A leucine beside a tryptophan, in a helical stretch of the target, marks the site where the starting nanobody's first two binding loops come to rest. The target is a bacterial addiction module antidote protein of the HigA family. Every structure and binding effect described here is computed, and none is measured.

Target sequence: MKMYNPPHPGEIIKGLWLDPMDITVTEAADAMGISRKTLSKIINGKGRVTPQIAVRLSITLGSSPESWLGHQAAWDLWQLEHNRPRINATPLAVSY

Starting nanobody: EVQLVESGGGLVQAGGSLRLSCVASGISIGNDIAAWYRQPPGNERDWVATIRESYTLYADSVKGRFTVSRDNAKNTLYLQMNSLEPEDTATYYCWDITRDIWGQGTLVTVSS

This is the structural model for those sequences.
Amino acid sequence: MKMYNPPHPGEIIKGLWLDPMDITVTEAADAMGISRKTLSKIINGKGRVTPQIAVRLSITLGSSPESWLGHQAAWDLWQLEHNRPRINATPLAVSY
Amino acid sequence: EVQLVESGGGLVQAGGSLRLSCVASGISIGNDIAAWYRQPPGNERDWVATIRESYTLYADSVKGRFTVSRDNAKNTLYLQMNSLEPEDTATYYCWDITRDIWGQGTLVTVSS
Repeated sequence: MKMYNPPHPGEIIKGLWLDPMDITVTEAADAMGISRKTLSKIINGKGRVTPQIAVRLSITLGSSPESWLGHQAAWDLWQLEHNRPRINATPLAVSY
Repeated sequence: EVQLVESGGGLVQAGGSLRLSCVASGISIGNDIAAWYRQPPGNERDWVATIRESYTLYADSVKGRFTVSRDNAKNTLYLQMNSLEPEDTATYYCWDITRDIWGQGTLVTVSS
């Protein structure tokens, strides 16, 4: 499924969990067992939600690891298409 | 059978309002994270809003005009759309993000 301009997972973390619950980035990072710098990068759109981060988010904040990974994947695909990098890949030619 | 069913779409003149509903069956949507997306004719699904509990995020293009709410007693997610513009014409989908379930969509047409 193709999405246009999906929210970055960091925007979801900050806007739907941290800010409304008055939780600081430091408090959330401590609860996740990661550095504040790592979480801050994700929140600011500079870091990625990896599978391990997705599991930590699901434990600390809720939702599921699959949901967190899905937000990251939608963002990555949109960024790739929106920024239009030259992708050096071609379809395989096959003989039938 | 688990499904989401959107309704409330239709034809409306620019400046008008509509309220869309998304009724869940076979599951309780509770306070879980959910979203509204829209798909303009011939285009990709465009993010509209995301909600968790009573906390909401909106796309810039709809902020101030659209409001998401839910009624857990009715197992229903709502999208109130005000000050509609022709650019809001699309099929609107609700998405239960936790369970990765989409509705079938409801068409909104805004005429000038």

Numbering is sequential along each chain, with no antibody scheme. Substitutions are always in the binder, and each step is compared with the template, the best design so far.

## Step 1: positions 55 and 57

Problem: In CDR2, Y55 rests on target L16 and P20, while L57 lies against target E11, I12, G15 and L16. Can Y55L with L57D be regarded as beneficial for predicted engagement?

Solution: No, the pair is predicted to be highly detrimental, and no reliable pose emerges. Aspartate probably suits this largely nonpolar patch poorly and may repel target E11.

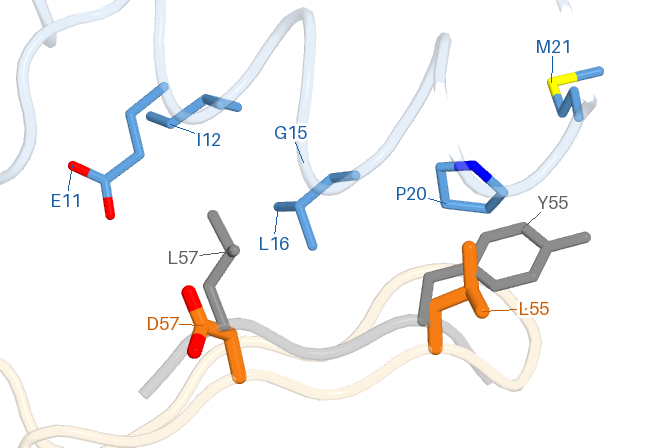
L57D and Y55L near target E11, L16 and P20, with old side chains gray, new ones orange and target residues blue. These views use one predicted model apiece and draw its polar contacts as dashes; the discussion ignores those that don't recur across predictions.

## Step 2: positions 56 and 97

Problem: T56 grazes target L16, and I97 in CDR3 grazes target S67 and H71. Can you explain what T56R and I97F do to predicted binding?

Solution: They impair it. R56 remains peripheral, F97 presses against S67 and H71, and binder R45 gains packing on target Y4. However, binder E44 loses its salt bridge to target K2, and binder T50 leaves target I12 and L16. These losses may outweigh the gains.

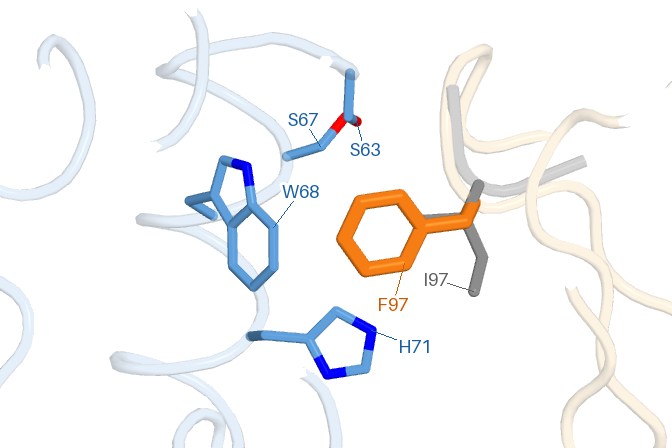
I97F beside target S67 and H71.

## Step 3: positions 55 and 57

Problem: Y55 and L57 both touch target L16. What do Y55M and L57Y do to predicted affinity?

Solution: They lower it sharply, leaving the pose uncertain. Tyrosine may be too bulky for leucine's place on the helix, though methionine could also contribute.

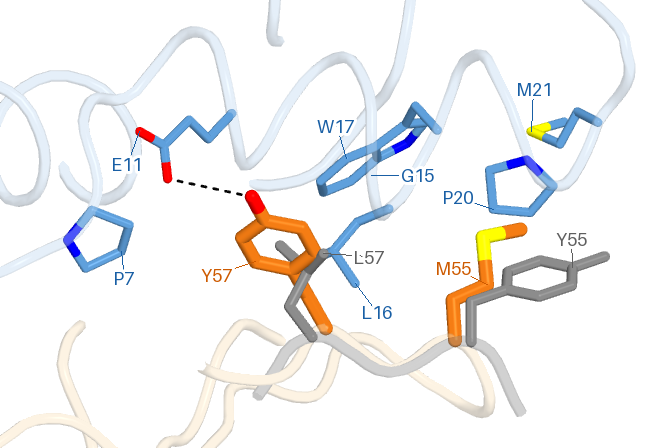
L57Y and Y55M near target E11, L16 and P20.

## Step 4: positions 33 and 57

Problem: I33 in CDR1 contacts target L16 and W17, and L57 covers the target helix from E11 to L16. Are I33L and L57G predicted to benefit engagement?

Solution: No, they appear severely detrimental, with no dependable pose. Glycine removes the side chain at 57, probably sacrificing its packing.

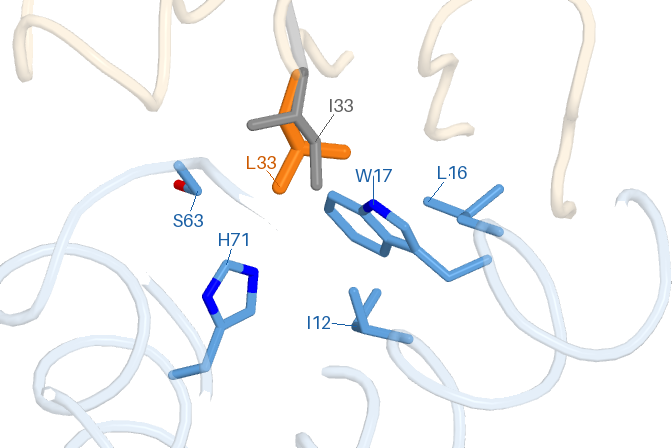
I33L near target L16 and W17, overlaid on the template's pose.

## Step 5: positions 55 and 97

Problem: Y55 leans on target L16 and P20, while I97 only brushes target S67 and H71. How do Y55L and I97K affect modelled binding?

Solution: They impair it greatly, and the binder cannot be placed with confidence. Y55L recurs from step 1, which makes it a suspect, but the new lysine could equally be responsible.

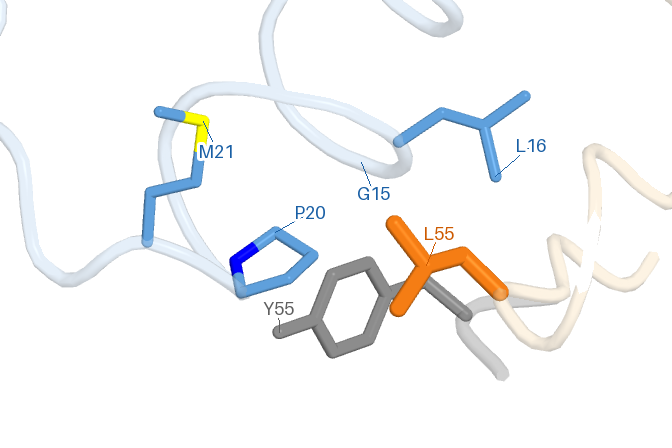
Y55L beside target L16 and P20.

## Step 6: positions 52 and 95

Problem: R52 hydrogen-bonds to the backbone of target L16 and packs against L16 and W17. W95 rests on target M3. What do R52Y and W95R do to expected affinity?

Solution: They lower it steeply, and no credible pose remains. Tyrosine may be unable to reproduce arginine's hydrogen bond, while R95 puts a charge where a ring met methionine.

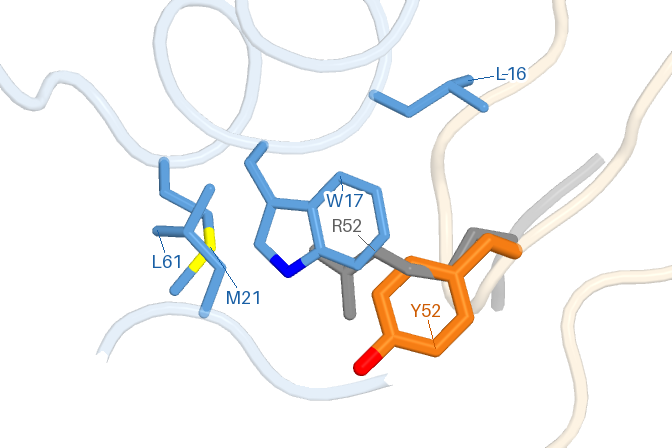
R52Y near target L16 and W17, overlaid on the template's pose.

## Step 7: positions 50 and 52

Problem: T50 touches target I12 and L16, beside R52 and its bond to the L16 backbone. Can T50I with R52M be considered beneficial in the model?

Solution: No, predicted engagement is far worse and the pose is unresolved. Methionine keeps a long side chain but cannot donate a hydrogen bond, which may explain the loss.

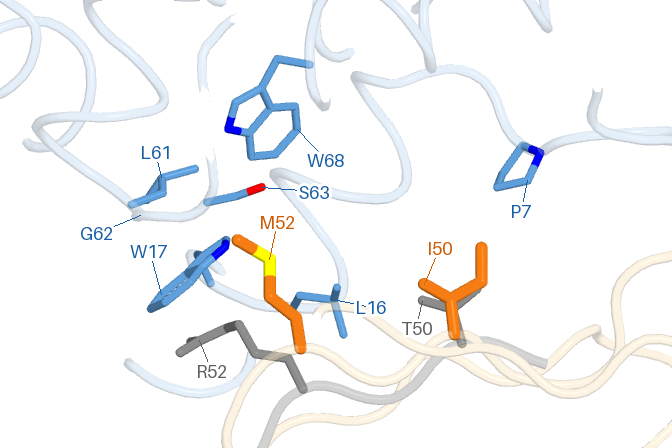
R52M and T50I near target L16 and W17.

## Step 8: positions 57 and 97

Problem: L57 sits against target E11, I12, G15 and L16, and I97 skims target S67 and H71. How do L57D and I97L change predicted binding?

Solution: They impair it heavily, giving no trustworthy pose. I97L is chemically mild, so suspicion falls on aspartate, as in step 1.

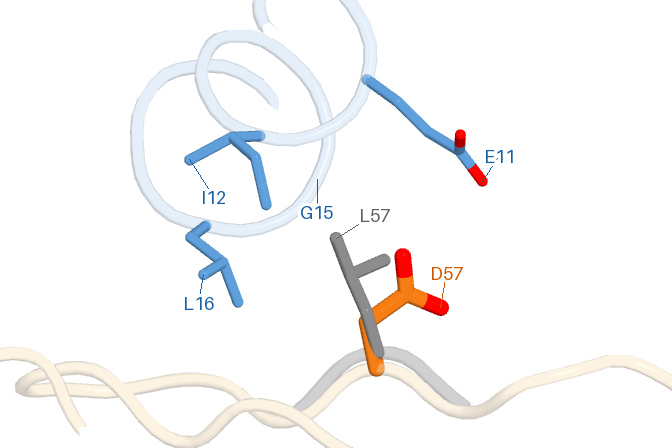
L57D near target E11, I12 and L16, overlaid on the template's pose.

## Step 9: positions 33 and 57

Problem: I33 meets target W17 and shares target L16 with L57. What do I33L and L57F do to computed affinity?

Solution: They lower it drastically, without a convincing pose. Both preserve hydrophobicity, so shape may be the issue: a rigid ring might not fit where leucine does.

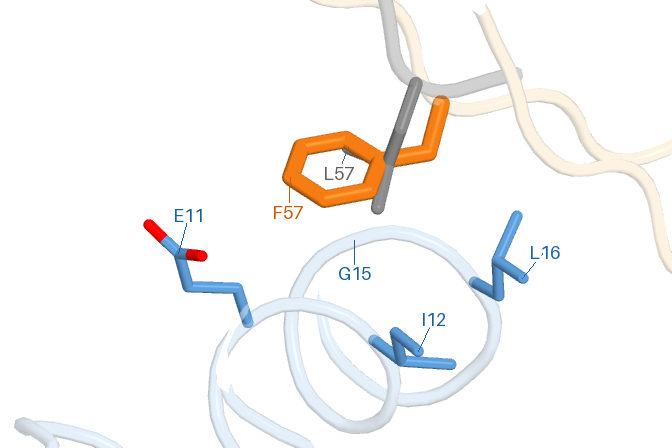
L57F beside target E11, I12, G15 and L16.

## Step 10: positions 55 and 57

Problem: Y55 reaches target L16 and P20, and L57 lines the neighbouring helical surface. Are Y55W and L57M beneficial for predicted engagement?

Solution: No, they are detrimental, although a pose survives. M57 keeps leucine's contacts, perhaps because it is flexible and similar in size. W55 holds P20 but loses L16. Binder E44 loses its salt bridge to target K2, and binder T50 its contact with target I12.

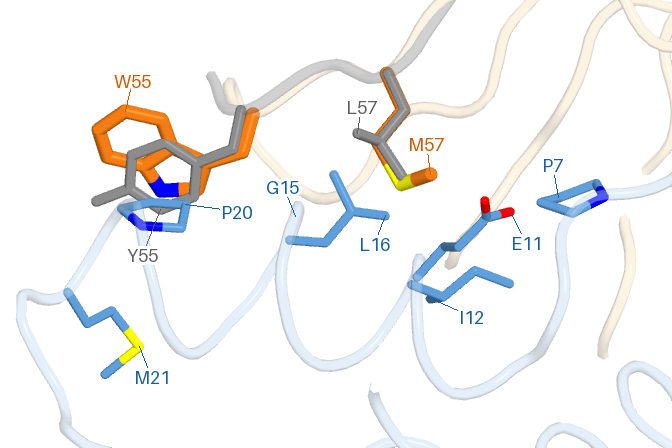
L57M and Y55W near target I12, L16 and P20.

## Step 11: positions 33 and 55

Problem: I33 packs against target L16 and W17, and Y55 against target L16 and P20. Can you explain what I33L and Y55K do to modelled binding?

Solution: They enhance it, and both enter the template. L33 keeps only W17, while K55 retains both partners, probably through its hydrocarbon stem. Binder T98 gains target S63, and binder T50 loses target I12. These contacts do not clearly explain the gain, but I33L's presence here points to position 57 as the trouble in steps 4 and 9.

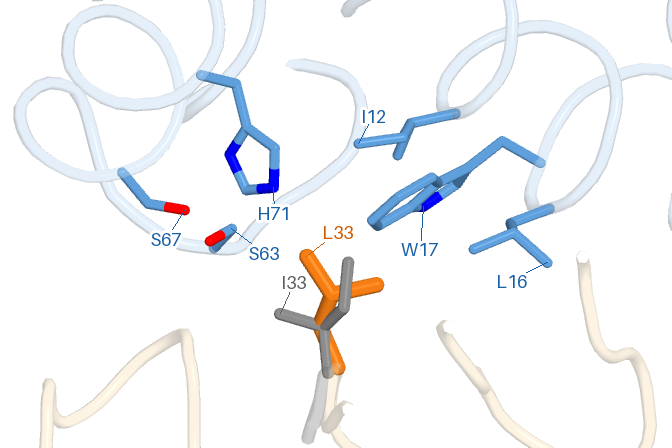
I33L near target I12, L16 and W17.

## Step 12: positions 52 and 57

Problem: R52 bonds to the backbone of target L16, and L57 packs against that same residue. What do R52Y and L57G do to predicted affinity?

Solution: They lower it greatly, and no firm pose is found. The binder probably gives up a hydrogen bond and nonpolar packing together.

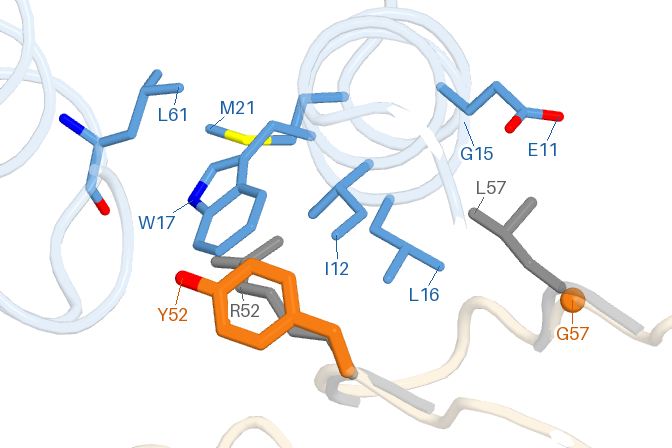
L57G and R52Y near target I12, L16 and W17, overlaid on the template's pose.

## Step 13: positions 50 and 55

Problem: T50 contacts target L16, and K55 contacts target L16 and P20. Can T50V with K55P be regarded as beneficial for modelled engagement?

Solution: No, the pair is detrimental. Both positions keep their partners, but the pose shifts, possibly because proline constrains CDR2. Binder Y37 and R45 gain packing on target Y4, with Y37 also bonding to its backbone. Meanwhile binder L33, Y37 and E44 lose target W17, M3 and K2, respectively.

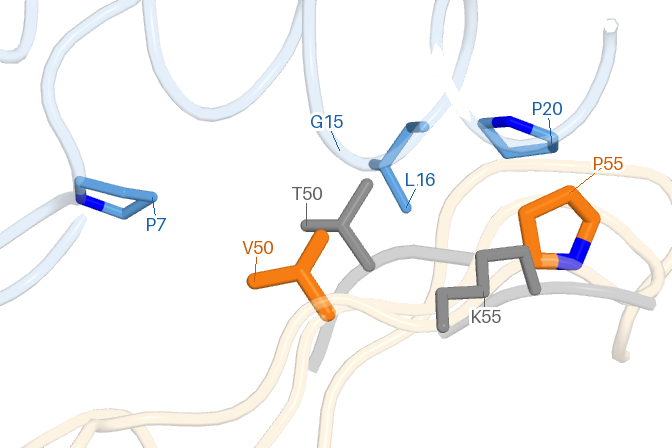
K55P and T50V near target L16 and P20.

## Step 14: positions 97 and 98

Problem: In CDR3, I97 now rests on target H71, and T98 on target S63. How do I97T and T98D affect predicted binding?

Solution: They enhance it, and both are carried forward. T97 keeps H71, while D98 keeps S63 and adds a hydrogen bond to it. Small polar side chains seem to suit this serine-rich patch, though the credit cannot be divided.

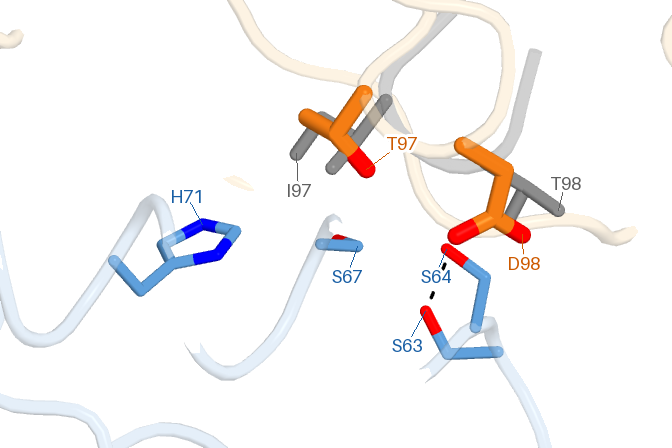
T98D and I97T near target S63, S67 and H71.

## Step 15: positions 57 and 95

Problem: L57 lies along target E11, I12, G15 and L16, and W95 covers target M3. What do L57K and W95V do to expected affinity?

Solution: They lower it sharply, leaving no reliable pose. Any attraction between lysine and E11 apparently fails to offset poorer packing at one or both positions.

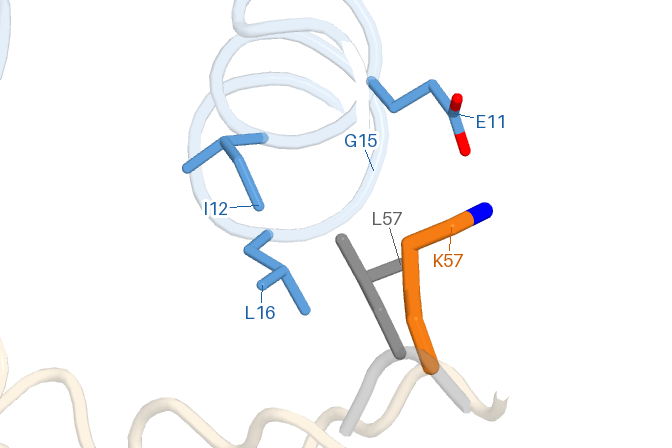
L57K beside target E11, I12 and L16.

## Step 16: positions 34 and 51

Problem: A34 has no lasting target contact, and I51 only grazes target L16. Are A34L and I51Y predicted to benefit engagement?

Solution: Yes, they are beneficial and join the template. Neither gains a contact, but binder L33 now reaches target I12. The effect is presumably indirect, perhaps through packing within the nanobody that adjusts its loops.

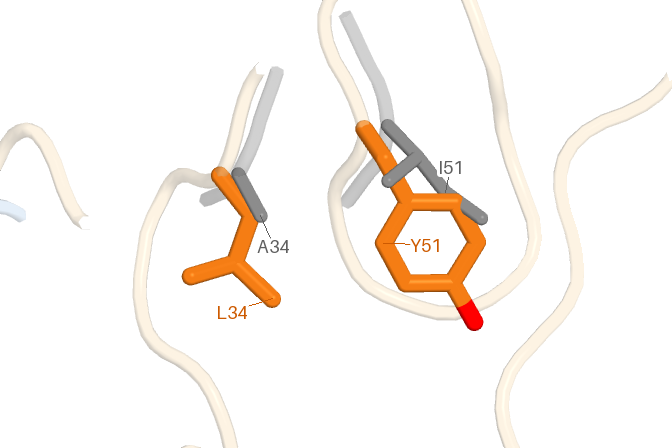
I51Y and A34L, with no target residue close enough to draw.

## Step 17: positions 52 and 97

Problem: R52 holds target L16 and W17, while T97 now hydrogen-bonds to target S67 and touches H71. How do R52V and T97Q change modelled binding?

Solution: They impair it severely, and the pose becomes uncertain. Valine cannot supply arginine's bond to the L16 backbone, and glutamine may be too long to replace threonine's.

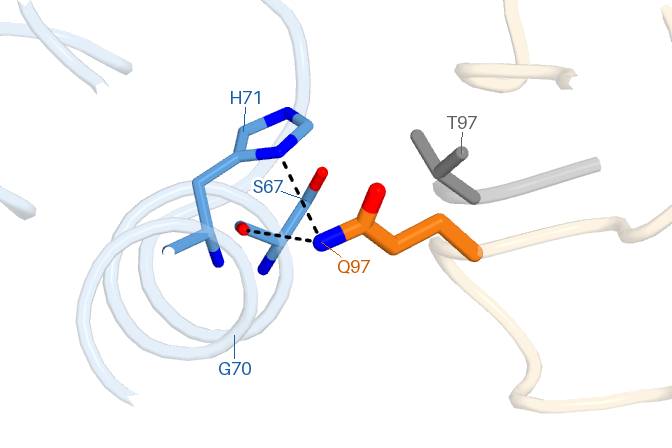
T97Q beside target S67 and H71.

## What the target wants

The best design comes from step 16 and carries I33L, A34L, I51Y, Y55K, I97T and T98D. Its interface is confidently modelled, and its predicted binding is far better than the start's.

Final nanobody: EVQLVESGGGLVQAGGSLRLSCVASGISIGNDLLAWYRQPPGNERDWVATYRESKTLYADSVKGRFTVSRDNAKNTLYLQMNSLEPEDTATYYCWDTDRDIWGQGTLVTVSS

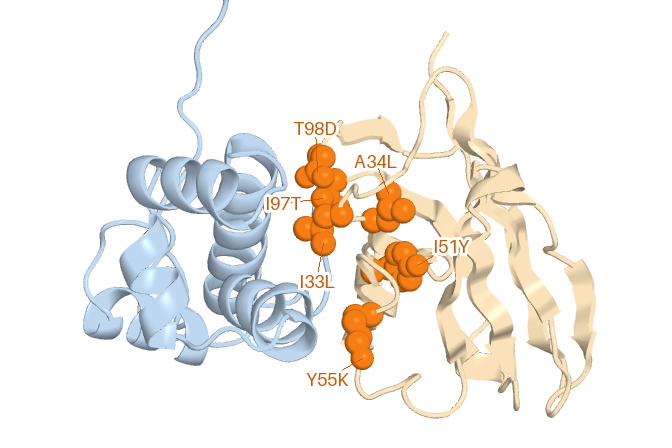
The final complex, with the target pale blue, the binder pale orange and changed side chains as orange spheres.

The predictions favor aliphatic packing around target I12, L16 and W17, supplied by binder L33 and L57, with T50 alongside and R52 bonding to the L16 backbone. Position 55 needs no ring, since lysine serves against target P20. In CDR3, the small polar T97 and D98 hydrogen-bond to target S67, S63 and the S64 backbone. Larger residues at binder 34 and 51 appear helpful together.

The target's N-terminal loop is held by binder Y37, W95 and W102 around M3, and by backbone bonds from binder R45 and W47 to Y4. Of these, only W95 is varied.

The predictions argue against replacing binder R52 or W95, against charge, rings or glycine at 57, and against V50 combined with P55. Because every substitution comes paired with another, each single-position preference remains an inference.